A tryptophan stands out on the strands that form this site on a cupin domain-containing protein from Aurantimonas. Leucine, methionine and isoleucine join it in a hydrophobic patch, with acidic loops nearby.

Target sequence: MLIKDHNDGVLEKWRDGVMTQMRVSAVTGAHQICVFEQWCEKGLGAPTHHHAVEEILEVMGGTAEIHVGSETVVVTANQSVLIPAGARHGFRNVGDDILHVRATIASPIFEGRYEDESEQTRRWVPEF

Starting antibody Fv: VH: QVQLQESGPGLVKPSQTLSLTCSFSGFSIFNRNMYVGWIRQPSGKGLEWLAYIKYNDKKNYNPSLKSRLTISKDTSKNQVSLKITSVTAADTAVYFCARNFLGGLRYWGQGTLVTVSS VL: DIQMTQSTSSLSASVGDRVTITCRASQRINNKVAWYQQKPGKAVKLLIYYGNHLASGVPSRFSGSGSGTDYTLTISSLQQEDFATYFCQQAYKNPLTFGQGTKLEIK

Here is the predicted structure of the unmutated complex.
């Protein structure tokens, strides 16, 4: 059994105004899931994208506007959104404080495709 | 806009209890992995961490001062309070409250001077 | 407790200078270092967190670097408003501890 102290994790810049930190992934020995957390400045978050696997997006603190397909909801701490496999989705910080989210994804790494026609696929290999 | 402001007595006599209040706005203390903490700075000296309190009422105290410190929160007033018992002249300092972000203290109050004098 | 040492208590410099302030930890701290700016009568300001990440709203002339036990804050071209006291702080283990501070004075 492997115990991972999150205090030993590496904080990475995901994009301008969005920081990310891996908790569980292929680099820690996972075969089927990954878990990571993000901190988003006001107005920022994730542009619309999709991935082939299911995601649970939990708001740990602050206030998020989350869209899944054509639906949009405001989500606060102690709430989560289930994102079906293949569904287009994104989110942004609509609060005054930093938005803190945790994503659980049914894949050992994050791999997603943004809606830009540039076909920007992002496959993340976390530092640790 | 995230803001914090300290209030305190200004002057306290030795052996009494020093009570400080941090009032804040623009965030909820109940956000996970957030804390509000207290730091002090004696005149001409460095910064000394005192205590923090988390959303779930978990507390952490500077071990060298733990027997004299009590931190608490009042959620209905958006306040965090610190008490220091049995004060001496060594407790004369500017007292700051601050809120964390990612291993740093991102938001600070302006500080309040407390003088311990007879 | 982890001690944070800023060996230089004060520095004199001119507007436009490149300035480096150093901080040494008593043990390895995995880049869990923050840097703060303090001016008299002003709130303490976070500049750098996690060793090298610039806090929101902080000018790009500020940068952090280092690893293991040795960390630095660099100001690439001093401005008039940068004359202040600078503190490092470790965020690796409780209790959180600060360096003694380095006062940056105008020459």
């Amino acid at each position: 059994m492997l115990i991972k102290d999150h205090n030993d994790g590496v904080l990475e810049k995901w994009r301008d105004g969005v920081m990310t930190q891996m908790r569980v992934s292929a680099v820690t020995g996972a075969h089927q899931i990954c878990v990571f957390e993000q901190w988003c400045e006001k107005g920022l978050g994730a542009p619309t994208h999709h991935h082939a696997v299911e995601e649970i997006l939990e708001v740990m603190g602050g206030t998020a506007e989350i869209h899944v397909g054509s639906e949009t909801v405001v989500v606060t701490a102690n709430q989560s959104v289930l994102i079906p496999a293949g569904a287009r989705h994104g989110f942004r910080n609509v609060g005054d404080d930093i938005l803190h989210v945790r994503a659980t994804i049914a894949s050992p790494i994050f791999e997603g495709r943004y809606e830009d026609e540039s076909e920007q696929t992002r496959r993340w290999v976390p530092e640790f | 806009q995230v803001q914090l402001q300290e209030s305190g007595p200004g002057l306290v006599k030795p052996s009494q209890t020093l009570s400080l209040t941090c009032s804040f706005s623009g965030f909820s203390i109940f956000n996970r992995n957030m804390y509000v903490g207290w730091i002090r700075q004696p005149s001409g000296k460095g910064l000394e961490w005192l205590a923090y309190i988390k959303y779930n009422d978990k507390k952490n105290y500077n071990p060298s001062l733990k027997s004299r410190l009590t931190i608490s929160k009042d959620t209905s007033k958006n306040q965090v309070s610190l008490k220091i018992t049995s004060v001496t002249a060594a407790d004369t300092a500017v007292y700051f409250c601050a809120r964390n972000f990612l291993g740093g203290l991102r938001y600070w109050g302006q500080g309040t001077l407390v003088t311990v004098s007879s | 407790d982890i001690q944070m040492t800023q060996s230089t208590s004060s520095l004199s410099a001119s507007v436009g200078d490149r300035v480096t302030i150093t901080c040494r930890a008593s043990q390895r701290i995995n880049n869990k270092v923050a840097w703060y700016q303090q001016k008299p009568g002003k709130a303490v300001k976070l500049l750098i967190y996690y060793g090298n990440h610039l806090a929101s709203g902080v000018p790009s002339r500020f940068s952090g670097s280092g690893s293991g036990t040795d960390y630095t804050l660099t100001i690439s071209s001093l401005q008039q408003e940068d004359f202040a006291t600078y503190f490092c702080q470790q965020a690796y283990k409780n209790p959180l501890t600060f360096g003694q501070g380095t006062k940056l004075e105008i020459k």

All structures here are generated computationally, and the effects on binding are predicted from them, not measured. Residues are numbered sequentially along each chain, and those marked VH or VL belong to the antibody. Each design is made from, and compared with, the best one so far, called the parent sequence.

At the start, VH Phe101 and Leu102 rest against target Trp39, while VL Tyr49 and Tyr50 cover target Leu11. VH Arg99 and Arg106 form salt bridges with target Asp97 and Glu41, respectively.

## Design 1: VL positions 32 and 50

With VL K32H and Y50F, computed binding goes down sharply. In the parent sequence, VL Lys32 hydrogen-bonds to the backbone of target Asn7, and VL Tyr50 to target Gln21. Histidine is shorter than lysine and phenylalanine has no hydroxyl, so both bonds may be lost, but the variant cannot be placed reliably on the target.

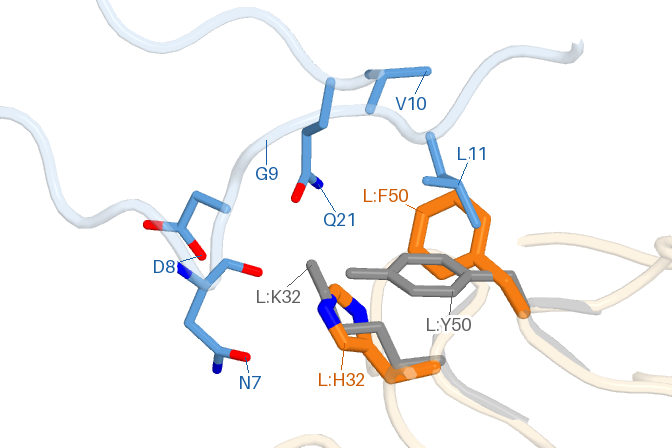
VL Y50F and K32H are overlaid on the parent pose near target Asn7, Leu11 and Gln21, with old side chains gray, new ones orange and target residues blue. Throughout, dashed lines are the polar contacts of just the one model drawn; the text counts only contacts that most of the models share.

## Design 2: The interface rim

The swaps VH Y107K, VL S56G and VL Y92V are computed to be strongly unfavorable. The original residues only graze the target: VH Tyr107 at Asp97 and Ile98, VL Ser56 at Glu41, and VL Tyr92 at Asn7 and Asp8. No dependable binding mode emerges, and such light contacts do not explain the loss.

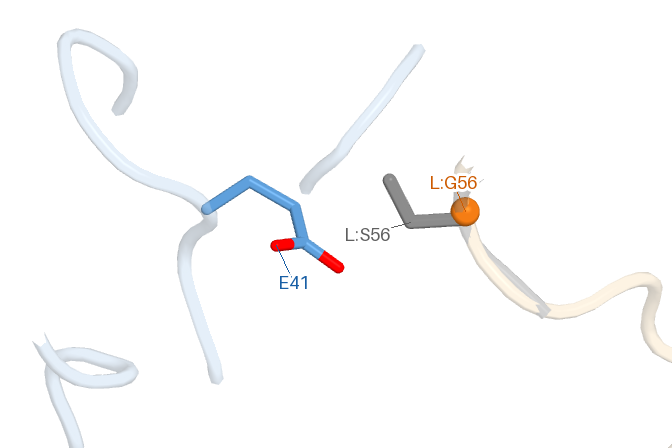
VL S56G is overlaid on the parent pose beside target Glu41.

## Design 3: A tyrosine in each chain

VH R32Y with VL H53Y leaves predicted binding about level, so neither is kept. VH Tyr32 retains the backbone hydrogen bond to target Met60 and adds packing against His100. It gives up arginine's salt bridge to target Glu58 but removes a positive charge near Arg102, changes that may offset each other. VL Tyr53 preserves histidine's bond to the target Leu11 backbone.

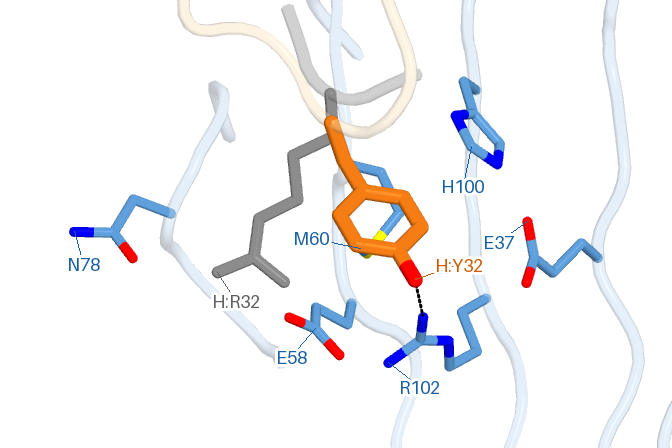
VH R32Y is shown with target Glu58, Met60, His100 and Arg102.

## Design 4: Swaps across four loops

Combining VH G26A and Y107W with VL N30D and Y50F makes the modelled interaction much weaker. Of the replaced residues, only VL Tyr50 has substantial target contacts, and the new complex is too uncertain to interpret. Y50F is shared with design 1, which casts suspicion on the missing hydroxyl without isolating it.

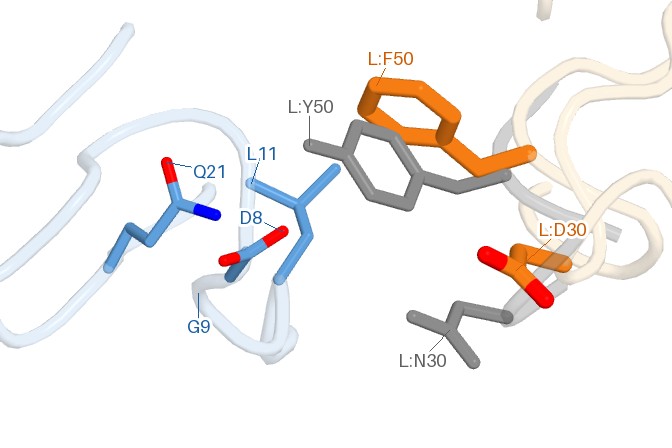
VL Y50F and N30D appear with target Asp8, Gly9, Leu11 and Gln21.

## Design 5: Neighbors in CDR-H1

Carrying VH R32Y and N33D, this design is predicted to bind more tightly and becomes the parent sequence. VH Tyr32 again lies against target Met60 and His100. VH Asn33 brushes target Glu37 and His100, whereas the aspartate makes no lasting contact. Elsewhere, packing is gained at target Ile98, Leu11 and Asn7. Since R32Y also appears in the neutral design 3, the accompanying swap seems to matter.

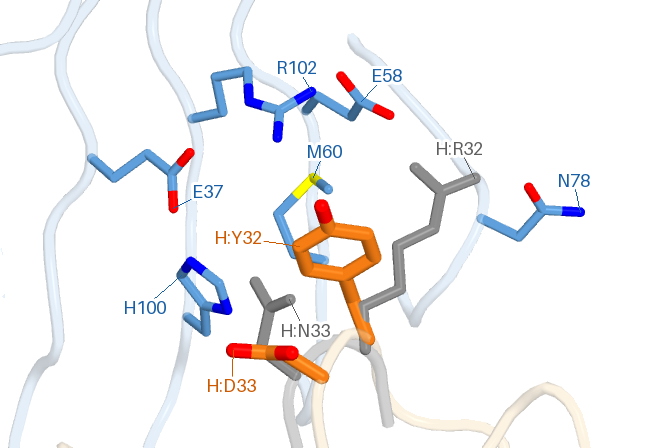
VH R32Y and N33D are shown near target Glu37, Met60 and His100.

## Design 6: Lysines and ring changes

Together, VH N31K, F101L and Y107F and VL S56K are expected to hurt binding. VH Lys31 gains a salt bridge to target Asp97, and VL Lys56 leans on target Glu41. However, VH Leu101 keeps only the target Ile98 contact, losing phenylalanine's hold on Trp39. That lost aromatic packing may outweigh the new charge pair.

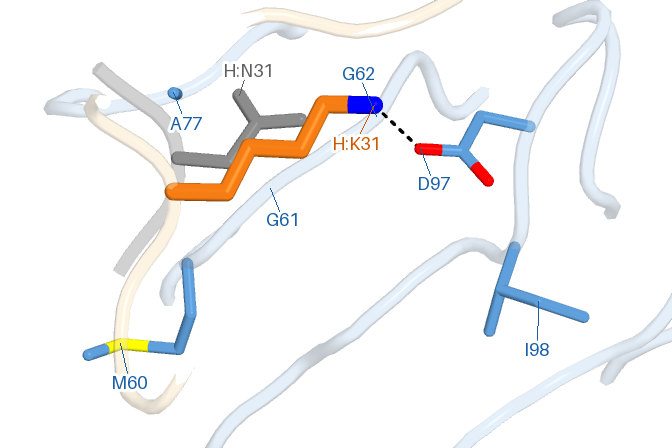
VH N31K appears with target Gly61, Gly62 and Asp97.

## Design 7: The first loop of each chain

With VH N31D and VL I29V, computed binding goes up, and both are carried forward. VH Asp31 stays against target Gly61 and adds a hydrogen bond to the Gly62 backbone, despite lying near the like charge of Asp97. VH Gln1 and Tyr107 gain bonds to target Asp96 and Asp97, respectively. These additions may explain the gain, as VL position 29 has no stable contact either way.

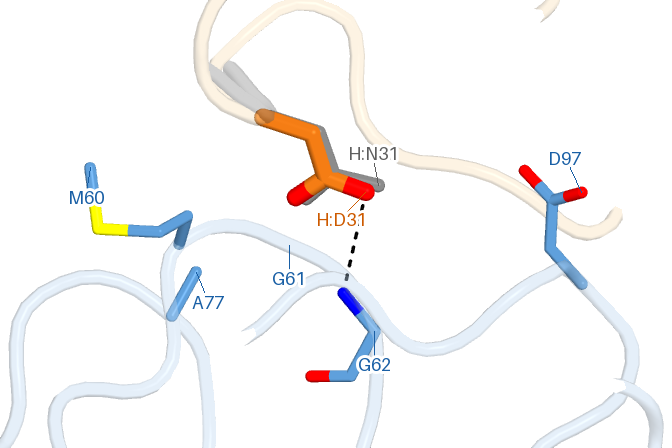
VH N31D is drawn beside target Gly61, Gly62 and Asp97.

## Design 8: CDR-L2 and beyond

The set VH K58E with VL V33L, G51A and H53F is computed to be favorable and joins the parent sequence. VL Phe53 loses histidine's bond to the target Leu11 backbone but still covers Leu11 and Met19, which plausibly suit a nonpolar ring. The other swaps make no persistent contact, though they could act through loop shape or charge.

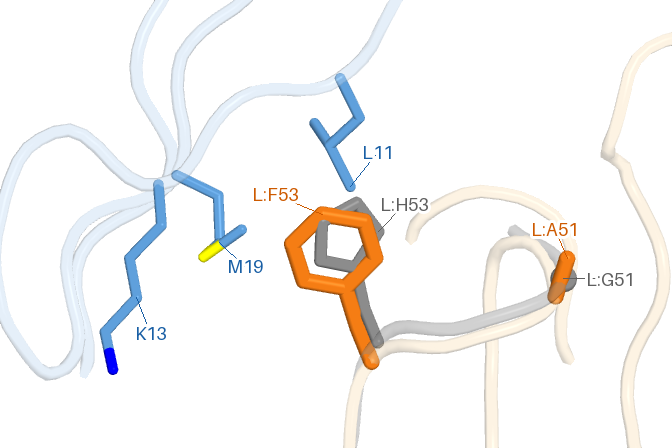
VL H53F and G51A are shown with target Leu11, Lys13 and Met19.

## Design 9: A valine and a hydroxyl

VH M34V and VL F53Y leave the modelled interaction essentially unchanged, and the parent sequence stands. VL Tyr53 restores the bond to the target Leu11 backbone with the same packing partners, while VH position 34 has no firm contact. The ring appears to matter more than the bond.

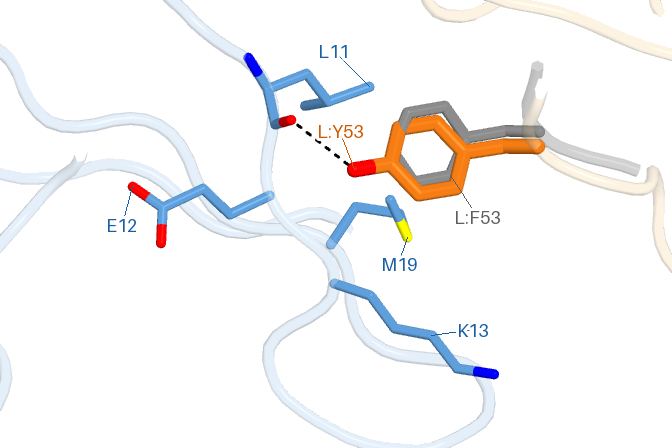
VL F53Y appears beside target Leu11 and Met19.

## Design 10: Changing charges

After VH R106E and VL Y50R, computed binding drops steeply, and no trustworthy pose is found. The first swap replaces the salt-bridge partner of target Glu41 with a like charge. The second removes a ring that covers target Leu11 and hydrogen-bonds to Gly9 and Gln21. Either could be responsible.

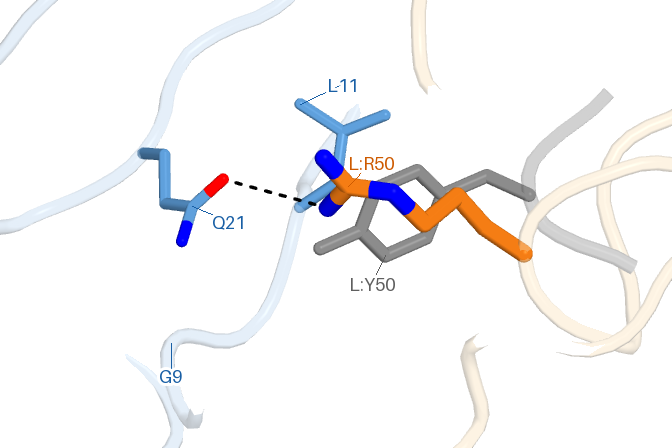
VL Y50R is shown with target Gly9, Leu11 and Gln21.

## Design 11: VL position 53 in new company

A design with VH I29M and VL F53Y and L96W is predicted to bind more weakly. VL Tyr53 makes the same contacts as in design 9, and the other positions do not engage the target before or after. The contacts leave this decline unexplained.

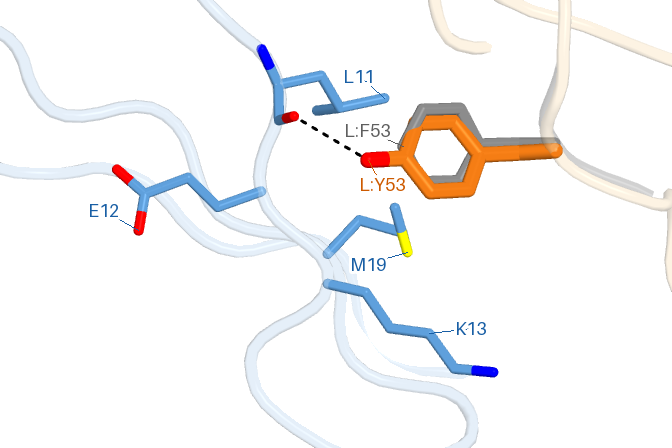
VL F53Y is drawn near target Leu11, Lys13 and Met19.

## Design 12: VL positions 32 and 50 again

VL K32T plus Y50W is computed to be unfavorable. The short VL Thr32 loses lysine's bonds and packing with target Asn7. VL Trp50 still covers target Leu11 but bonds to neither Gly9 nor Gln21. Contacts also shift around VH Asp31, yet the lost polar anchors are a likely cause.

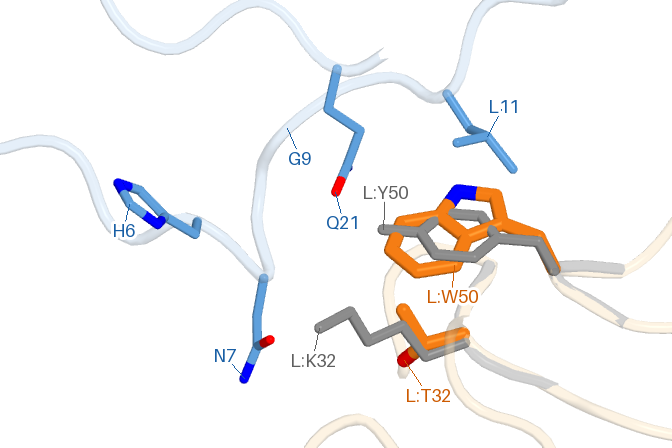
VL Y50W and K32T appear with target Asn7, Gly9, Leu11 and Gln21.

## Design 13: Two polar replacements

With VH F30S and VL A55N, the modelled interaction gets stronger, giving a new parent sequence. Neither position holds a target contact before or after. VH Asp31 no longer sits close to target Asp97, so eased repulsion may contribute, although VH Arg106 loses its packing against target Ile98.

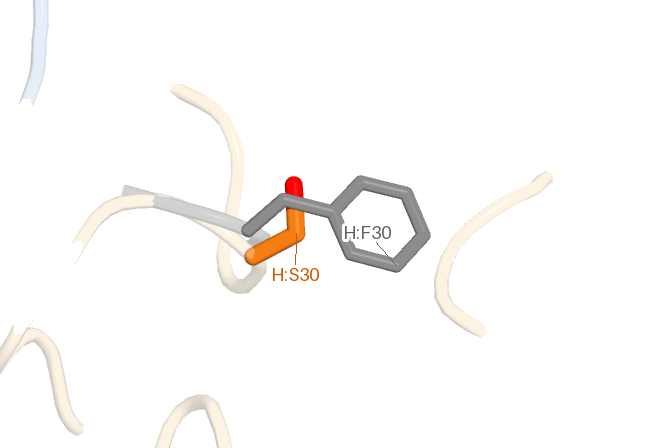
VH F30S is shown with no target residue close enough to draw.

## Design 14: Across the VL loops

VL N30H, F53Q and A91I are expected to hurt binding considerably. VL His30 loses asparagine's hydrogen bond to target Asp8, and VL Gln53 touches target Met19 but no longer Leu11. VL position 91 remains without a stable contact. Bonds from VL Tyr50 to target Gln21 and VL Tyr92 to target Asp8 also vanish, suggesting a wider loosening.

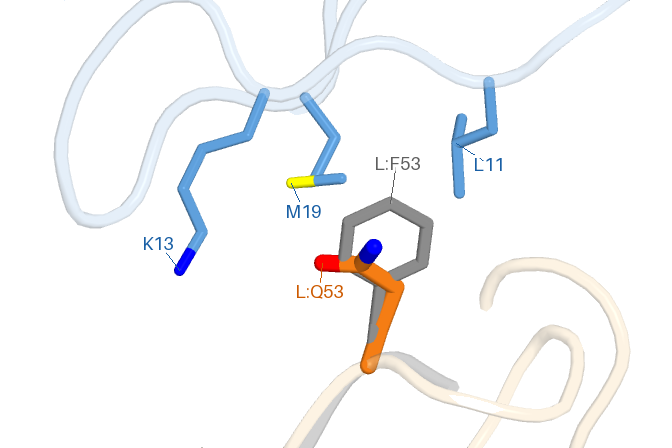
VL F53Q is drawn with target Leu11, Lys13 and Met19.

## Design 15: Smaller side chains and an acid

VH M34V with VL N52E and A91G raises computed binding, and all are kept. VH Met34 only skims target Asp97, and none of the new residues makes a lasting contact. VL Tyr49 takes over from VH Leu102 against target Met19. These small shifts offer no clear explanation.

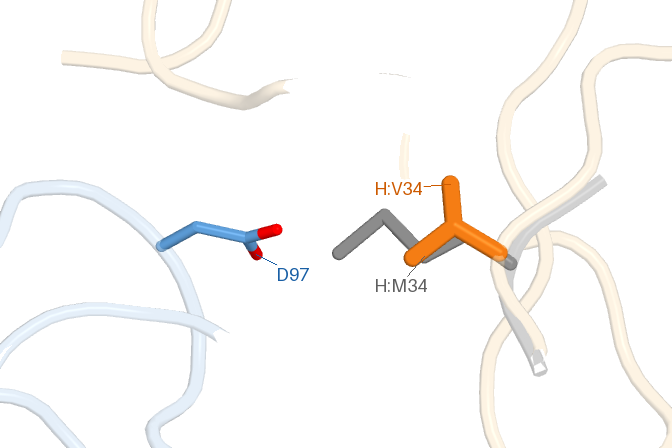
VH M34V is shown with target Asp97.

## What the predictions favor

Design 15 is the best overall, with a confidently modelled interface and far stronger predicted binding than the start. It carries VH F30S, N31D, R32Y, N33D, M34V and K58E, and VL I29V, V33L, G51A, N52E, H53F, A55N and A91G.

Final sequence: VH: QVQLQESGPGLVKPSQTLSLTCSFSGFSISDYDVYVGWIRQPSGKGLEWLAYIKYNDEKNYNPSLKSRLTISKDTSKNQVSLKITSVTAADTAVYFCARNFLGGLRYWGQGTLVTVSS VL: DIQMTQSTSSLSASVGDRVTITCRASQRVNNKLAWYQQKPGKAVKLLIYYAEFLNSGVPSRFSGSGSGTDYTLTISSLQQEDFATYFCQQGYKNPLTFGQGTKLEIK

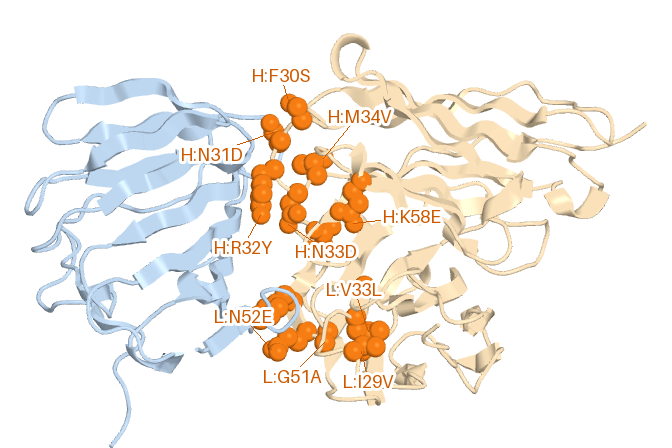
The final complex shows the target in pale blue, the binder in pale orange and side chains changed from the start as orange spheres.

Because every design combines swaps, preferences at single positions are inferences. On the hydrophobic patch, the predictions favor an aromatic VH Phe101 and a nonpolar VH Leu102 against target Trp39, with phenylalanine or tyrosine at VL position 53 over target Leu11 and Met19. Tyrosine suits VL position 50, supplying both a ring for target Leu11 and a hydroxyl for Gly9 and Gln21.

Around that patch, they favor VH Arg99 and Arg106 opposite target Asp97 and Glu41, VH Tyr32 against target Met60 and His100, and a short hydrogen-bonding residue at VH position 31. VL Asn30, Lys32 and Tyr92 provide polar partners for target Asn7 and Asp8.

The changes to avoid are replacing VL Tyr50, shortening VL Lys32, reversing the charge of VH Arg106, and removing the rings at VH position 101 or VL position 53. Predicted gains come in designs that preserve these features while varying the loop residues around them.